Engineer: The target is a SiaC family regulatory phosphoprotein domain-containing protein from Gammaproteobacteria.

Target sequence: MKFEKTQRTPLVELSPESCLIKGECYPENIAEWSGPVLESLKQTMVEADSEFKVDIELYYFNSSSAKFLFDFFEFLEGSSEEGKKIRINWRYRAEDDTMQEAGEDFQEDITACEFNLVIVEYPSEEQG

Starting minibinder: MEELLEMRKELQREMLPTYKEYLRYKKAGKGESKEGRELLEQFEALAAIEKKINEEIFRLKNQ

Computed backbone of the complex, before any changes:
Amino acid sequence: MKFEKTQRTPLVELSPESCLIKGECYPENIAEWSGPVLESLKQTMVEADSEFKVDIELYYFNSSSAKFLFDFFEFLEGSSEEGKKIRINWRYRAEDDTMQEAGEDFQEDITACEFNLVIVEYPSEEQG
Amino acid sequence: MEELLEMRKELQREMLPTYKEYLRYKKAGKGESKEGRELLEQFEALAAIEKKINEEIFRLKNQ
């Protein structure tokens, strides 16, 4: 399953073995965007019998998207408690102190899943 | 534009811990306490400012 990137919503790619969320997330209506995403994740997790990798690379998210992220992680923790082996990689650019701090805040609360803080490097001319 | 982008970074730094603390109160059955309601009010006030900033950023990007 694939949710295409828009100017206000990230790319989401789902398979039985992985989830990728990449881009910026500040939709006008979080429920309209996140509802189908969460439903697809729930369906995909039923098919996942072993390890499940989650890669999150957000460059910005707003307050309503933060609420979504807490719900998203709560679902993953529930799935882990039911026997899935879930690895979450919070990927952030080395210069992005704000996303590093957000990842640390989430990591503090998430105990049922492996949660890694991963620095990614991009050439400086690719930044805005 | 750069000023707006910096402002929303600062808002995120405050909003995320505020909501996280609110969730701790809510999980303890204290979401409707004075402290829980004050945290939620603070979060929503910041979110209102954030919305205006994001509307302006979106408008500028689509000129």
């Amino acid at each position: 399953m694939k949710f295409e990137k828009t100017q206000r919503t990230p790319l989401v790619e789902l398979s039985p073995e992985s989830c990728l969320i990449k881009g910026e997330c500040y939709p006008e209506n979080i429920a309209e965007w996140s509802g189908p995403v969460l439903e697809s994740l729930k369906q995909t997790m039923v098919e996942a019998d072993s390890e499940f990798k989650v890669d999150i690379e957000l460059y910005y998210f707003n307050s309503s998207s933060a609420k979504f992220l807490f719900d998203f992680f709560e679902f993953l923790e529930g799935s882990s408690e039911e026997g899935k082996k879930i690895r979450i990689n919070w990927r952030y650019r080395a210069e992005d102190d704000t996303m590093q701090e957000a990842g640390e805040d989430f990591q503090e609360d998430i105990t049922a899943c492996e949660f890694n803080l991963v620095i990614v490097e991009y050439p400086s001319e690719e930044q805005g | 534009m750069e000023e707006l982008l910096e402002m929303r970074k600062e808002l995120q730094r405050e909003m995320l811990p505020t909501y996280k603390e609110y969730l701790r109160y809510k999980k303890a059955g204290k979401g409707e306490s004075k402290e829980g309601r004050e945290l939620l009010e603070q979060f929503e006030a910041l979110a209102a400012i954030e919305k205006k900033i994001n509307e302006e950023i979106f408008r500028l990007k689509n000129q």

Every structure and binding verdict here is computed, not measured.

Engineer: Categorise the predicted effect of binder substitutions P17V and E44D: affinity-enhancing, affinity-reducing or affinity-neutral.

Analyst: Affinity-reducing in the model, so the start remains the incumbent. In helix 2, E44 forms a salt bridge with target K67 that the shorter aspartate misses. In helix 1, P17 only grazes target D105, and valine makes no lasting contact.

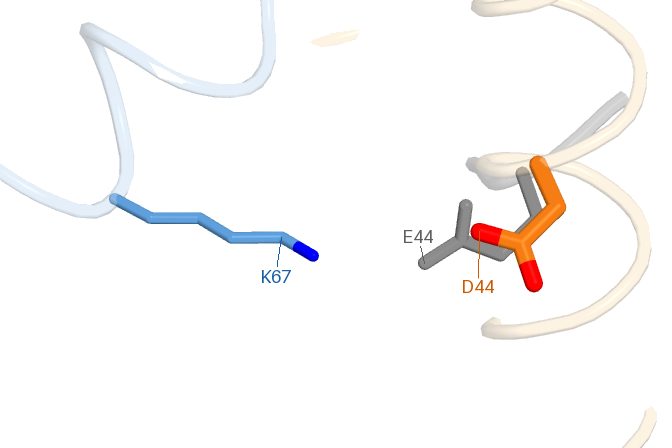
E44D beside target K67, with the old side chain gray, the new one orange and target residues blue. Dashes in these pictures mark polar contacts in a single prediction; some don't hold up in repeat predictions, and the text doesn't count them.

Engineer: Is it true that P17I with L23K would leave predicted binding unaffected?

Analyst: No, predicted binding drops. Isoleucine finds no steady partner. L23, in helix 1, rests against target F70, while lysine merely brushes target D71 and E74. Uncovering that aromatic ring may contribute.

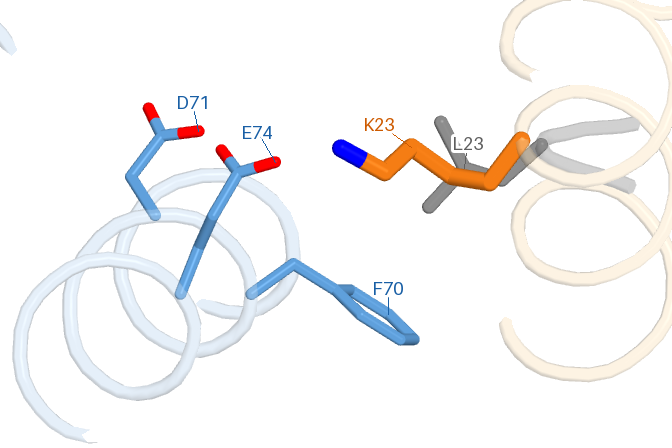
L23K with target F70, D71 and E74.

Engineer: How would you characterise the impact of R8F and K9L, in helix 1, on the modelled bound state?

Analyst: It is strongly destabilised. Phenylalanine keeps binder R8's contact with target Y60 and adds target N62, but cannot form the salt bridge to target E24. Leucine's closer contact with target T98 evidently does not compensate.

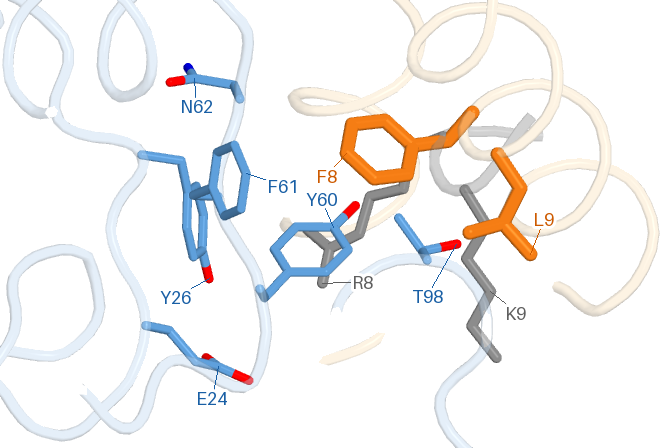
R8F and K9L with target E24, Y60, N62 and T98.

Engineer: How would you categorise R8I with K61S?

Analyst: Strongly affinity-reducing, by prediction. Isoleucine loses the bridge to target E24 and hardly reaches target Y60. Binder K61, in helix 2, has only glancing contacts to lose, so suspicion falls on position 8.

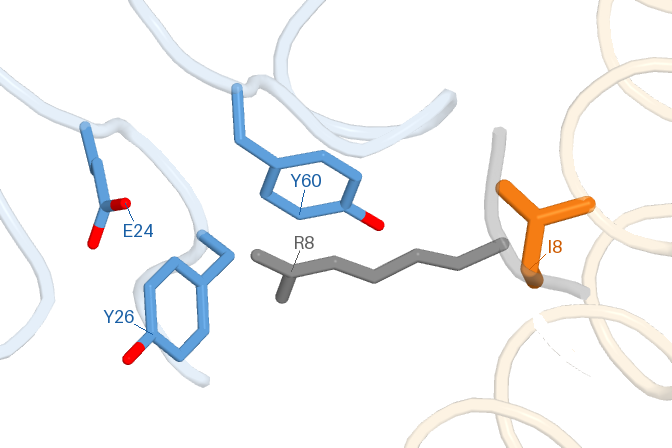
R8I with target E24, Y26 and Y60.

Engineer: Would L16E with E50Q leave binding unaffected?

Analyst: No, predicted binding drops sharply. In the incumbent, L16 in helix 1 nestles among target F70, A102, D105 and F106, and E50 in helix 2 hydrogen-bonds to target Y60 and S63. Burying a carboxylate among aromatics is plausibly costly, but this candidate's placement is too uncertain to show new contacts.

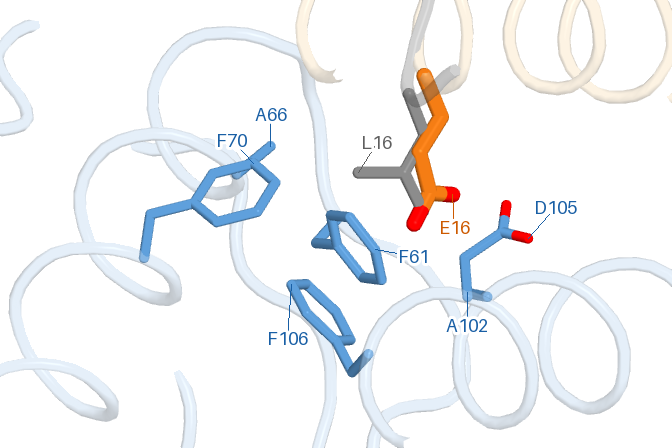
L16E with target F70, A102, D105 and F106.

Engineer: What do R8F and R13G do to the bound state?

Analyst: It is greatly destabilised in the model. The bridge to target E24 goes again, and glycine removes R13's hydrogen bond to target T98 and salt bridge to target E101. Glycine may also loosen helix 1.

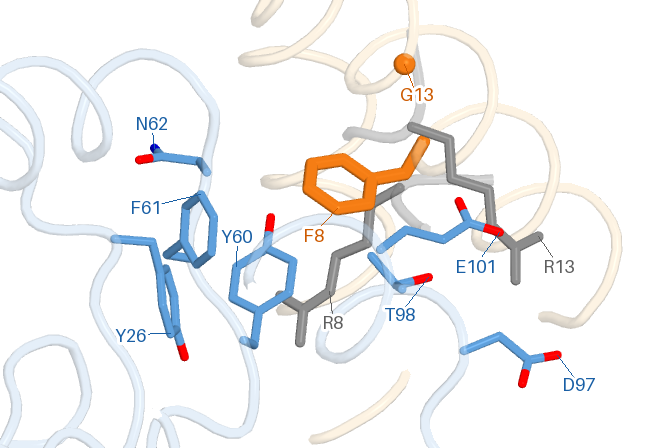
R8F and R13G with target Y60, N62, T98 and E101.

Engineer: Which category fits A47Q with E50D, both in helix 2?

Analyst: Affinity-enhancing, as predicted, so this becomes the incumbent. Glutamine leans on target S63, which alanine scarcely reaches. Aspartate keeps the hydrogen bonds to that serine's side chain and backbone but lets go of target Y60. Binder E55 gains a bridge to target R8, while E44 loses its own to target K67. A snugger fit around the serine may explain the gain.

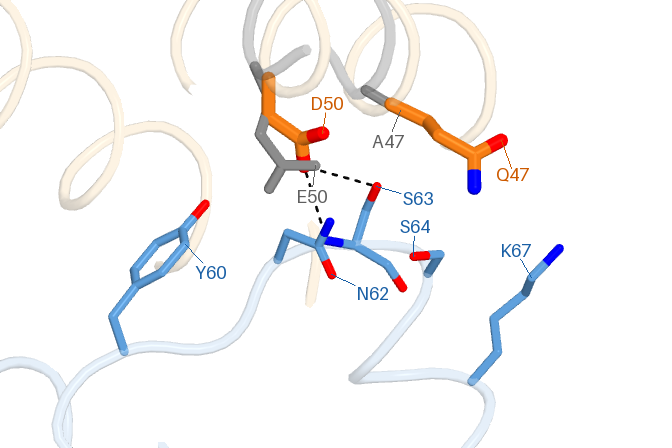
E50D and A47Q with target Y60, S63, S64 and K67.

Engineer: Is binding indifferent to R8Y with Y19T?

Analyst: No, it is predicted to fall steeply. The new tyrosine touches target Y60, T98 and M99 and hydrogen-bonds to target F61's backbone, but cannot pair charges with target E24. Threonine, in helix 1, retains Y19's neighbours, target K67 and F70, with a much smaller side chain.

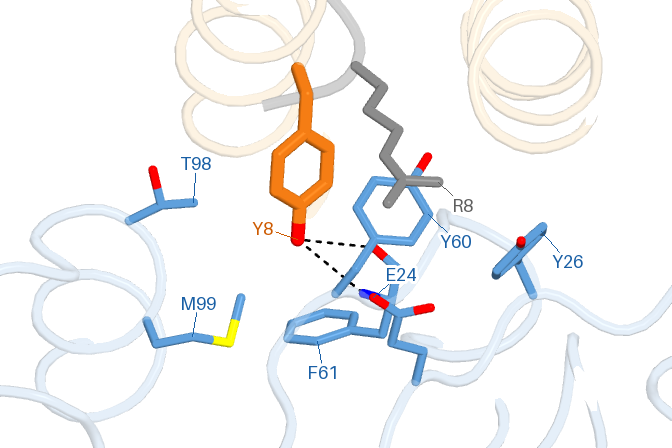
R8Y with target E24, Y60, F61, T98 and M99.

Engineer: How does the bound state respond to K20G and D50G?

Analyst: The modelled complex is severely destabilised. K20, in helix 1, loses its salt bridges to target E108 and D109 and its hydrogen bond to target D105's backbone. D50 loses its hold on target S63. Either loss could matter, as could the glycines' flexibility.

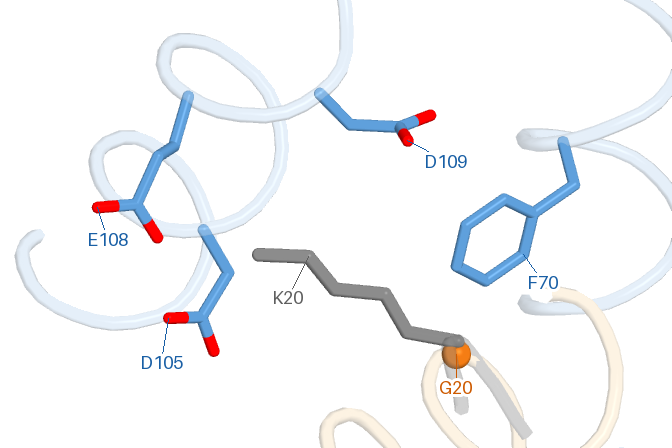
K20G with target F70, D105, E108 and D109.

Engineer: Categorise Q12N with F58I.

Analyst: Affinity-neutral by prediction, so the incumbent stays. In helix 1, asparagine trades Q12's packing against target F61 and T98 for a hydrogen bond to the former's backbone. In helix 2, isoleucine keeps F58's contacts with target Q7 and R8 and adds target Y26, suggesting the ring is dispensable.

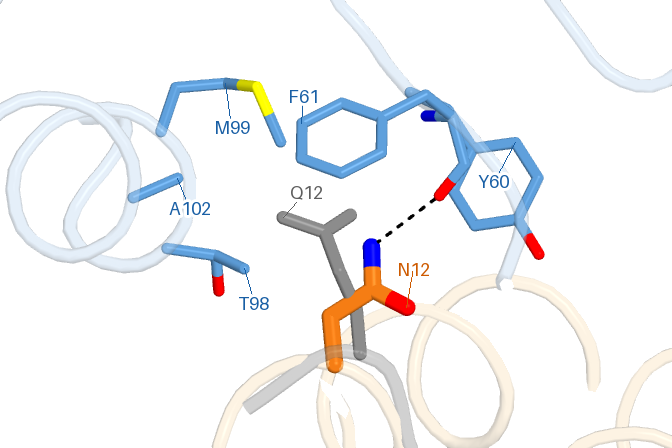
Q12N with target Y60, F61 and T98.

Engineer: Would L16V with E21A leave binding as it is?

Analyst: No, predicted binding rises, and both are carried forward. Valine stays against target F61, F70 and F106, exchanging target A102 for D105. Position 21 has no steady partner either way. Binder K9 now bridges to target D96 and hydrogen-bonds to target Y59's backbone, so helix 1 may settle better, though neither substitution can be credited alone.

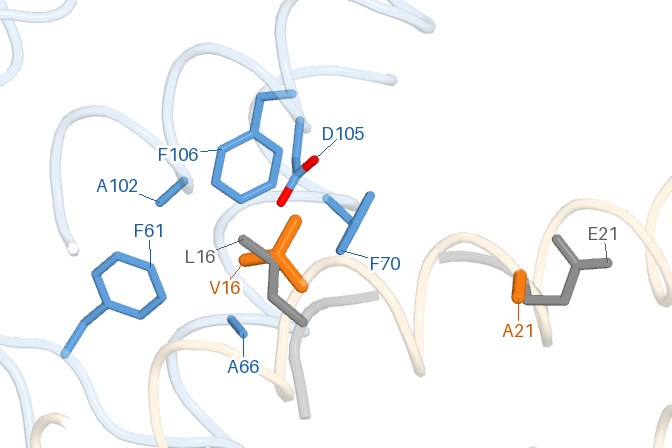
L16V and E21A with target F61, F70, D105 and F106.

Engineer: Characterise the impact of M15S and F58V on the bound state.

Analyst: It is stabilised in the model, making this the incumbent. Serine, in helix 1, keeps methionine's contact with target S63 but not target N62. Valine still meets target Q7 and R8, and binder Q47 gains a hydrogen bond to target S64. Less bulk may let the helices sit closer.

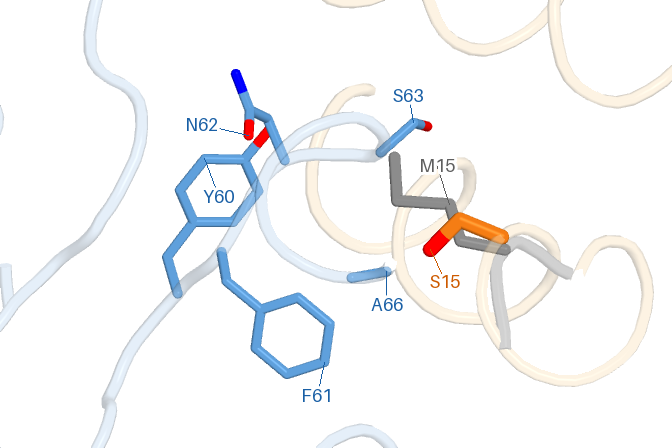
M15S with target N62, S63 and A66.

Engineer: Where do D50E and E55Q fall?

Analyst: They are predicted to be affinity-reducing. Glutamate still bonds to target S63, but binder Q47 loses its bond to target S64. Glutamine at 55, in helix 2, escapes the like charge of target E28 but forfeits the bridge to target R8. Either change could be responsible.

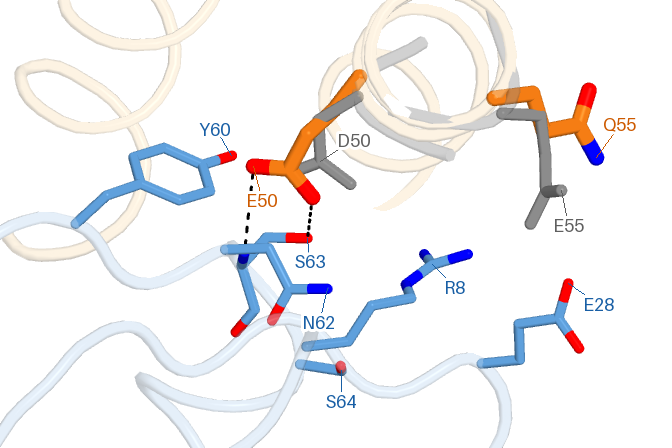
D50E and E55Q with target R8, E28, S63 and S64.

Engineer: Is it true that R24S with E55D leaves binding unaffected?

Analyst: Yes, essentially unaffected in the prediction, and the incumbent stands. Aspartate preserves the bridge to target R8. Serine, in helix 1, gives up R24's bridges to target E108 and D109, which therefore seem expendable.

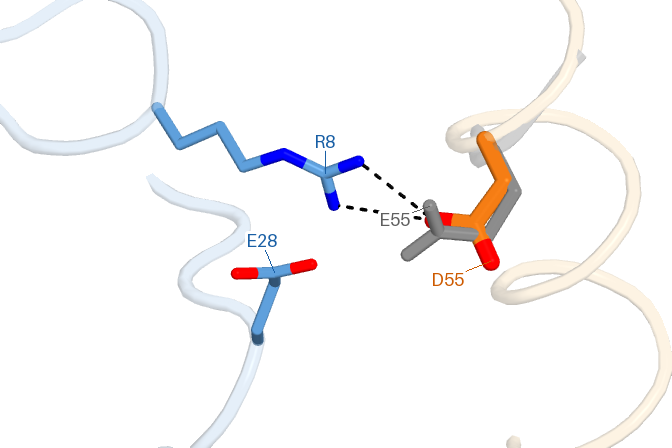
E55D with target R8 and E28.

Engineer: What becomes of the bound state with R24L and V58A?

Analyst: It is destabilised in the model. Leucine drops the same bridges as serine, which points towards position 58. Alanine loses target Q7 and only skims target R8, and binder E55's bridge to that arginine disappears.

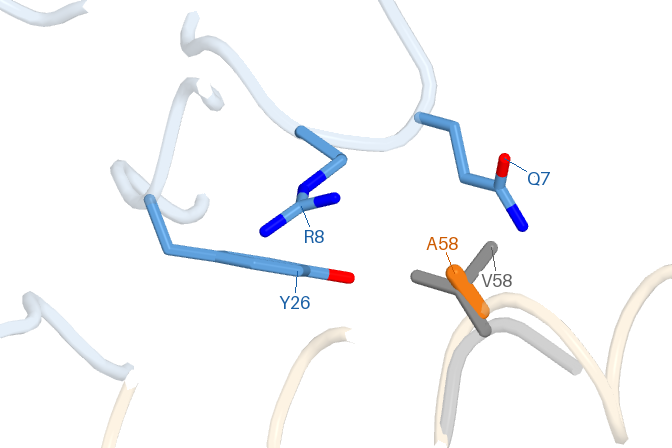
V58A with target Q7, R8 and Y26.

Engineer: Categorise Q12L with Q47A.

Analyst: Affinity-neutral, as computed, so neither is kept. Leucine maintains contact with target F61 and T98. Alanine surrenders the hydrogen bond to target S64, but binder S15 now bonds to target S63 and E44 regains target K67, perhaps offsetting it.

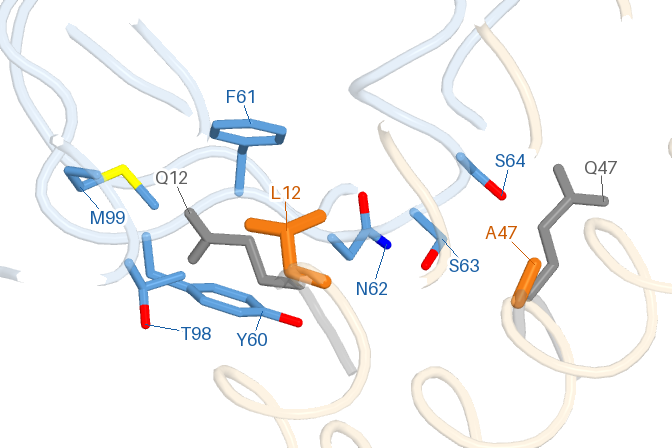
Q12L and Q47A with target F61, S63, S64 and T98.

Engineer: Would binding be unchanged by R8Y with P17A?

Analyst: No, predicted binding drops heavily. Tyrosine lies against target Y60 without bridging to target E24, and alanine has no stable contact. Every candidate replacing binder R8 suffers a large predicted loss, whatever accompanies it, which implicates that salt bridge.

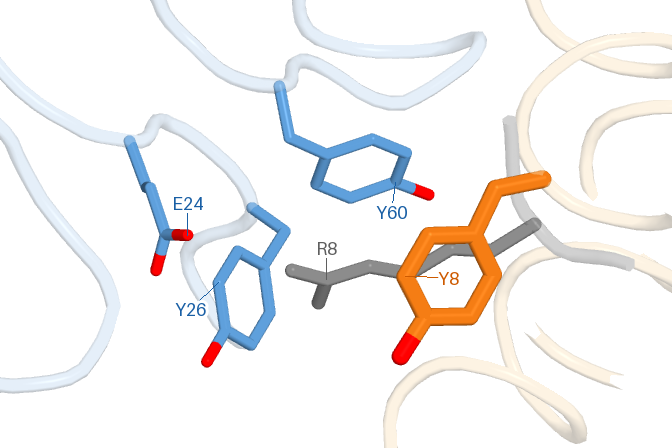
R8Y with target E24, Y26 and Y60.

Engineer: How would you characterise the bound state with K20F and L23F?

Analyst: Destabilised, by prediction. Phenylalanine at 20 spreads across target F70, D105, F106 and D109, but sacrifices lysine's backbone hydrogen bond and its bridge to target E108. Position 23 still meets target F70, while binder V16 loses it. Extra aromatic bulk seems a poor substitute for charge here.

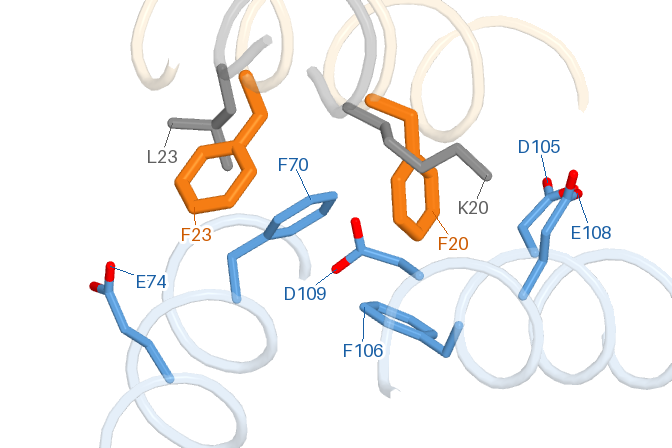
K20F and L23F with target F70, D105, F106, E108 and D109.

Engineer: Which design comes out best overall?

Analyst: The one combining M15S, L16V, E21A, A47Q, E50D and F58V. It is predicted to bind far better than the start, with a confidently modelled interface.

Final sequence: MEELLEMRKELQRESVPTYKAYLRYKKAGKGESKEGRELLEQFEALQAIDKKINEEIVRLKNQ

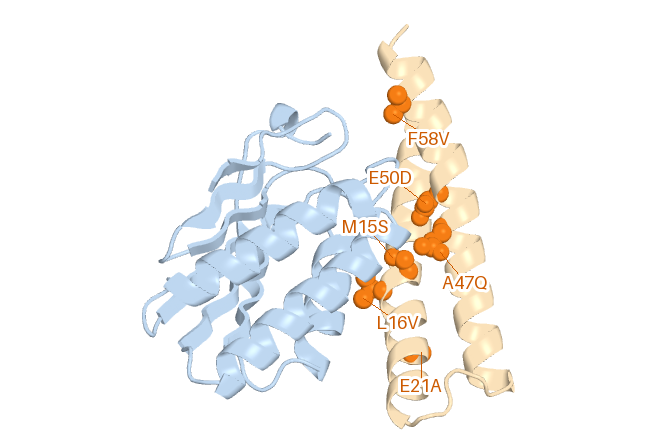
The final complex, with the target pale blue, the binder pale orange and side chains that differ from the start as orange spheres.

Engineer: What does this target want from a binder?

Analyst: Since substitutions come in pairs, individual preferences are inferences. On helix 1, the predictions favour arginine at 8 for target E24 and lysine at 20 for target D105 and E108, with K9 and R13 meeting target D96 and E101. They favour compact, nonpolar V16 against the target's phenylalanines, with Y19 and L23 covering target F70, and a small serine at 15.

On helix 2, they favour aspartate at 50 for target S63, an acid at 55 for target R8, and a medium hydrophobic side chain such as valine at 58. Binder positions 12, 24 and 47 appear more forgiving.

They disfavour uncharged replacements at 8 or 20, charges at 16 or 23, glycine at contact positions, and trimming 58 to alanine.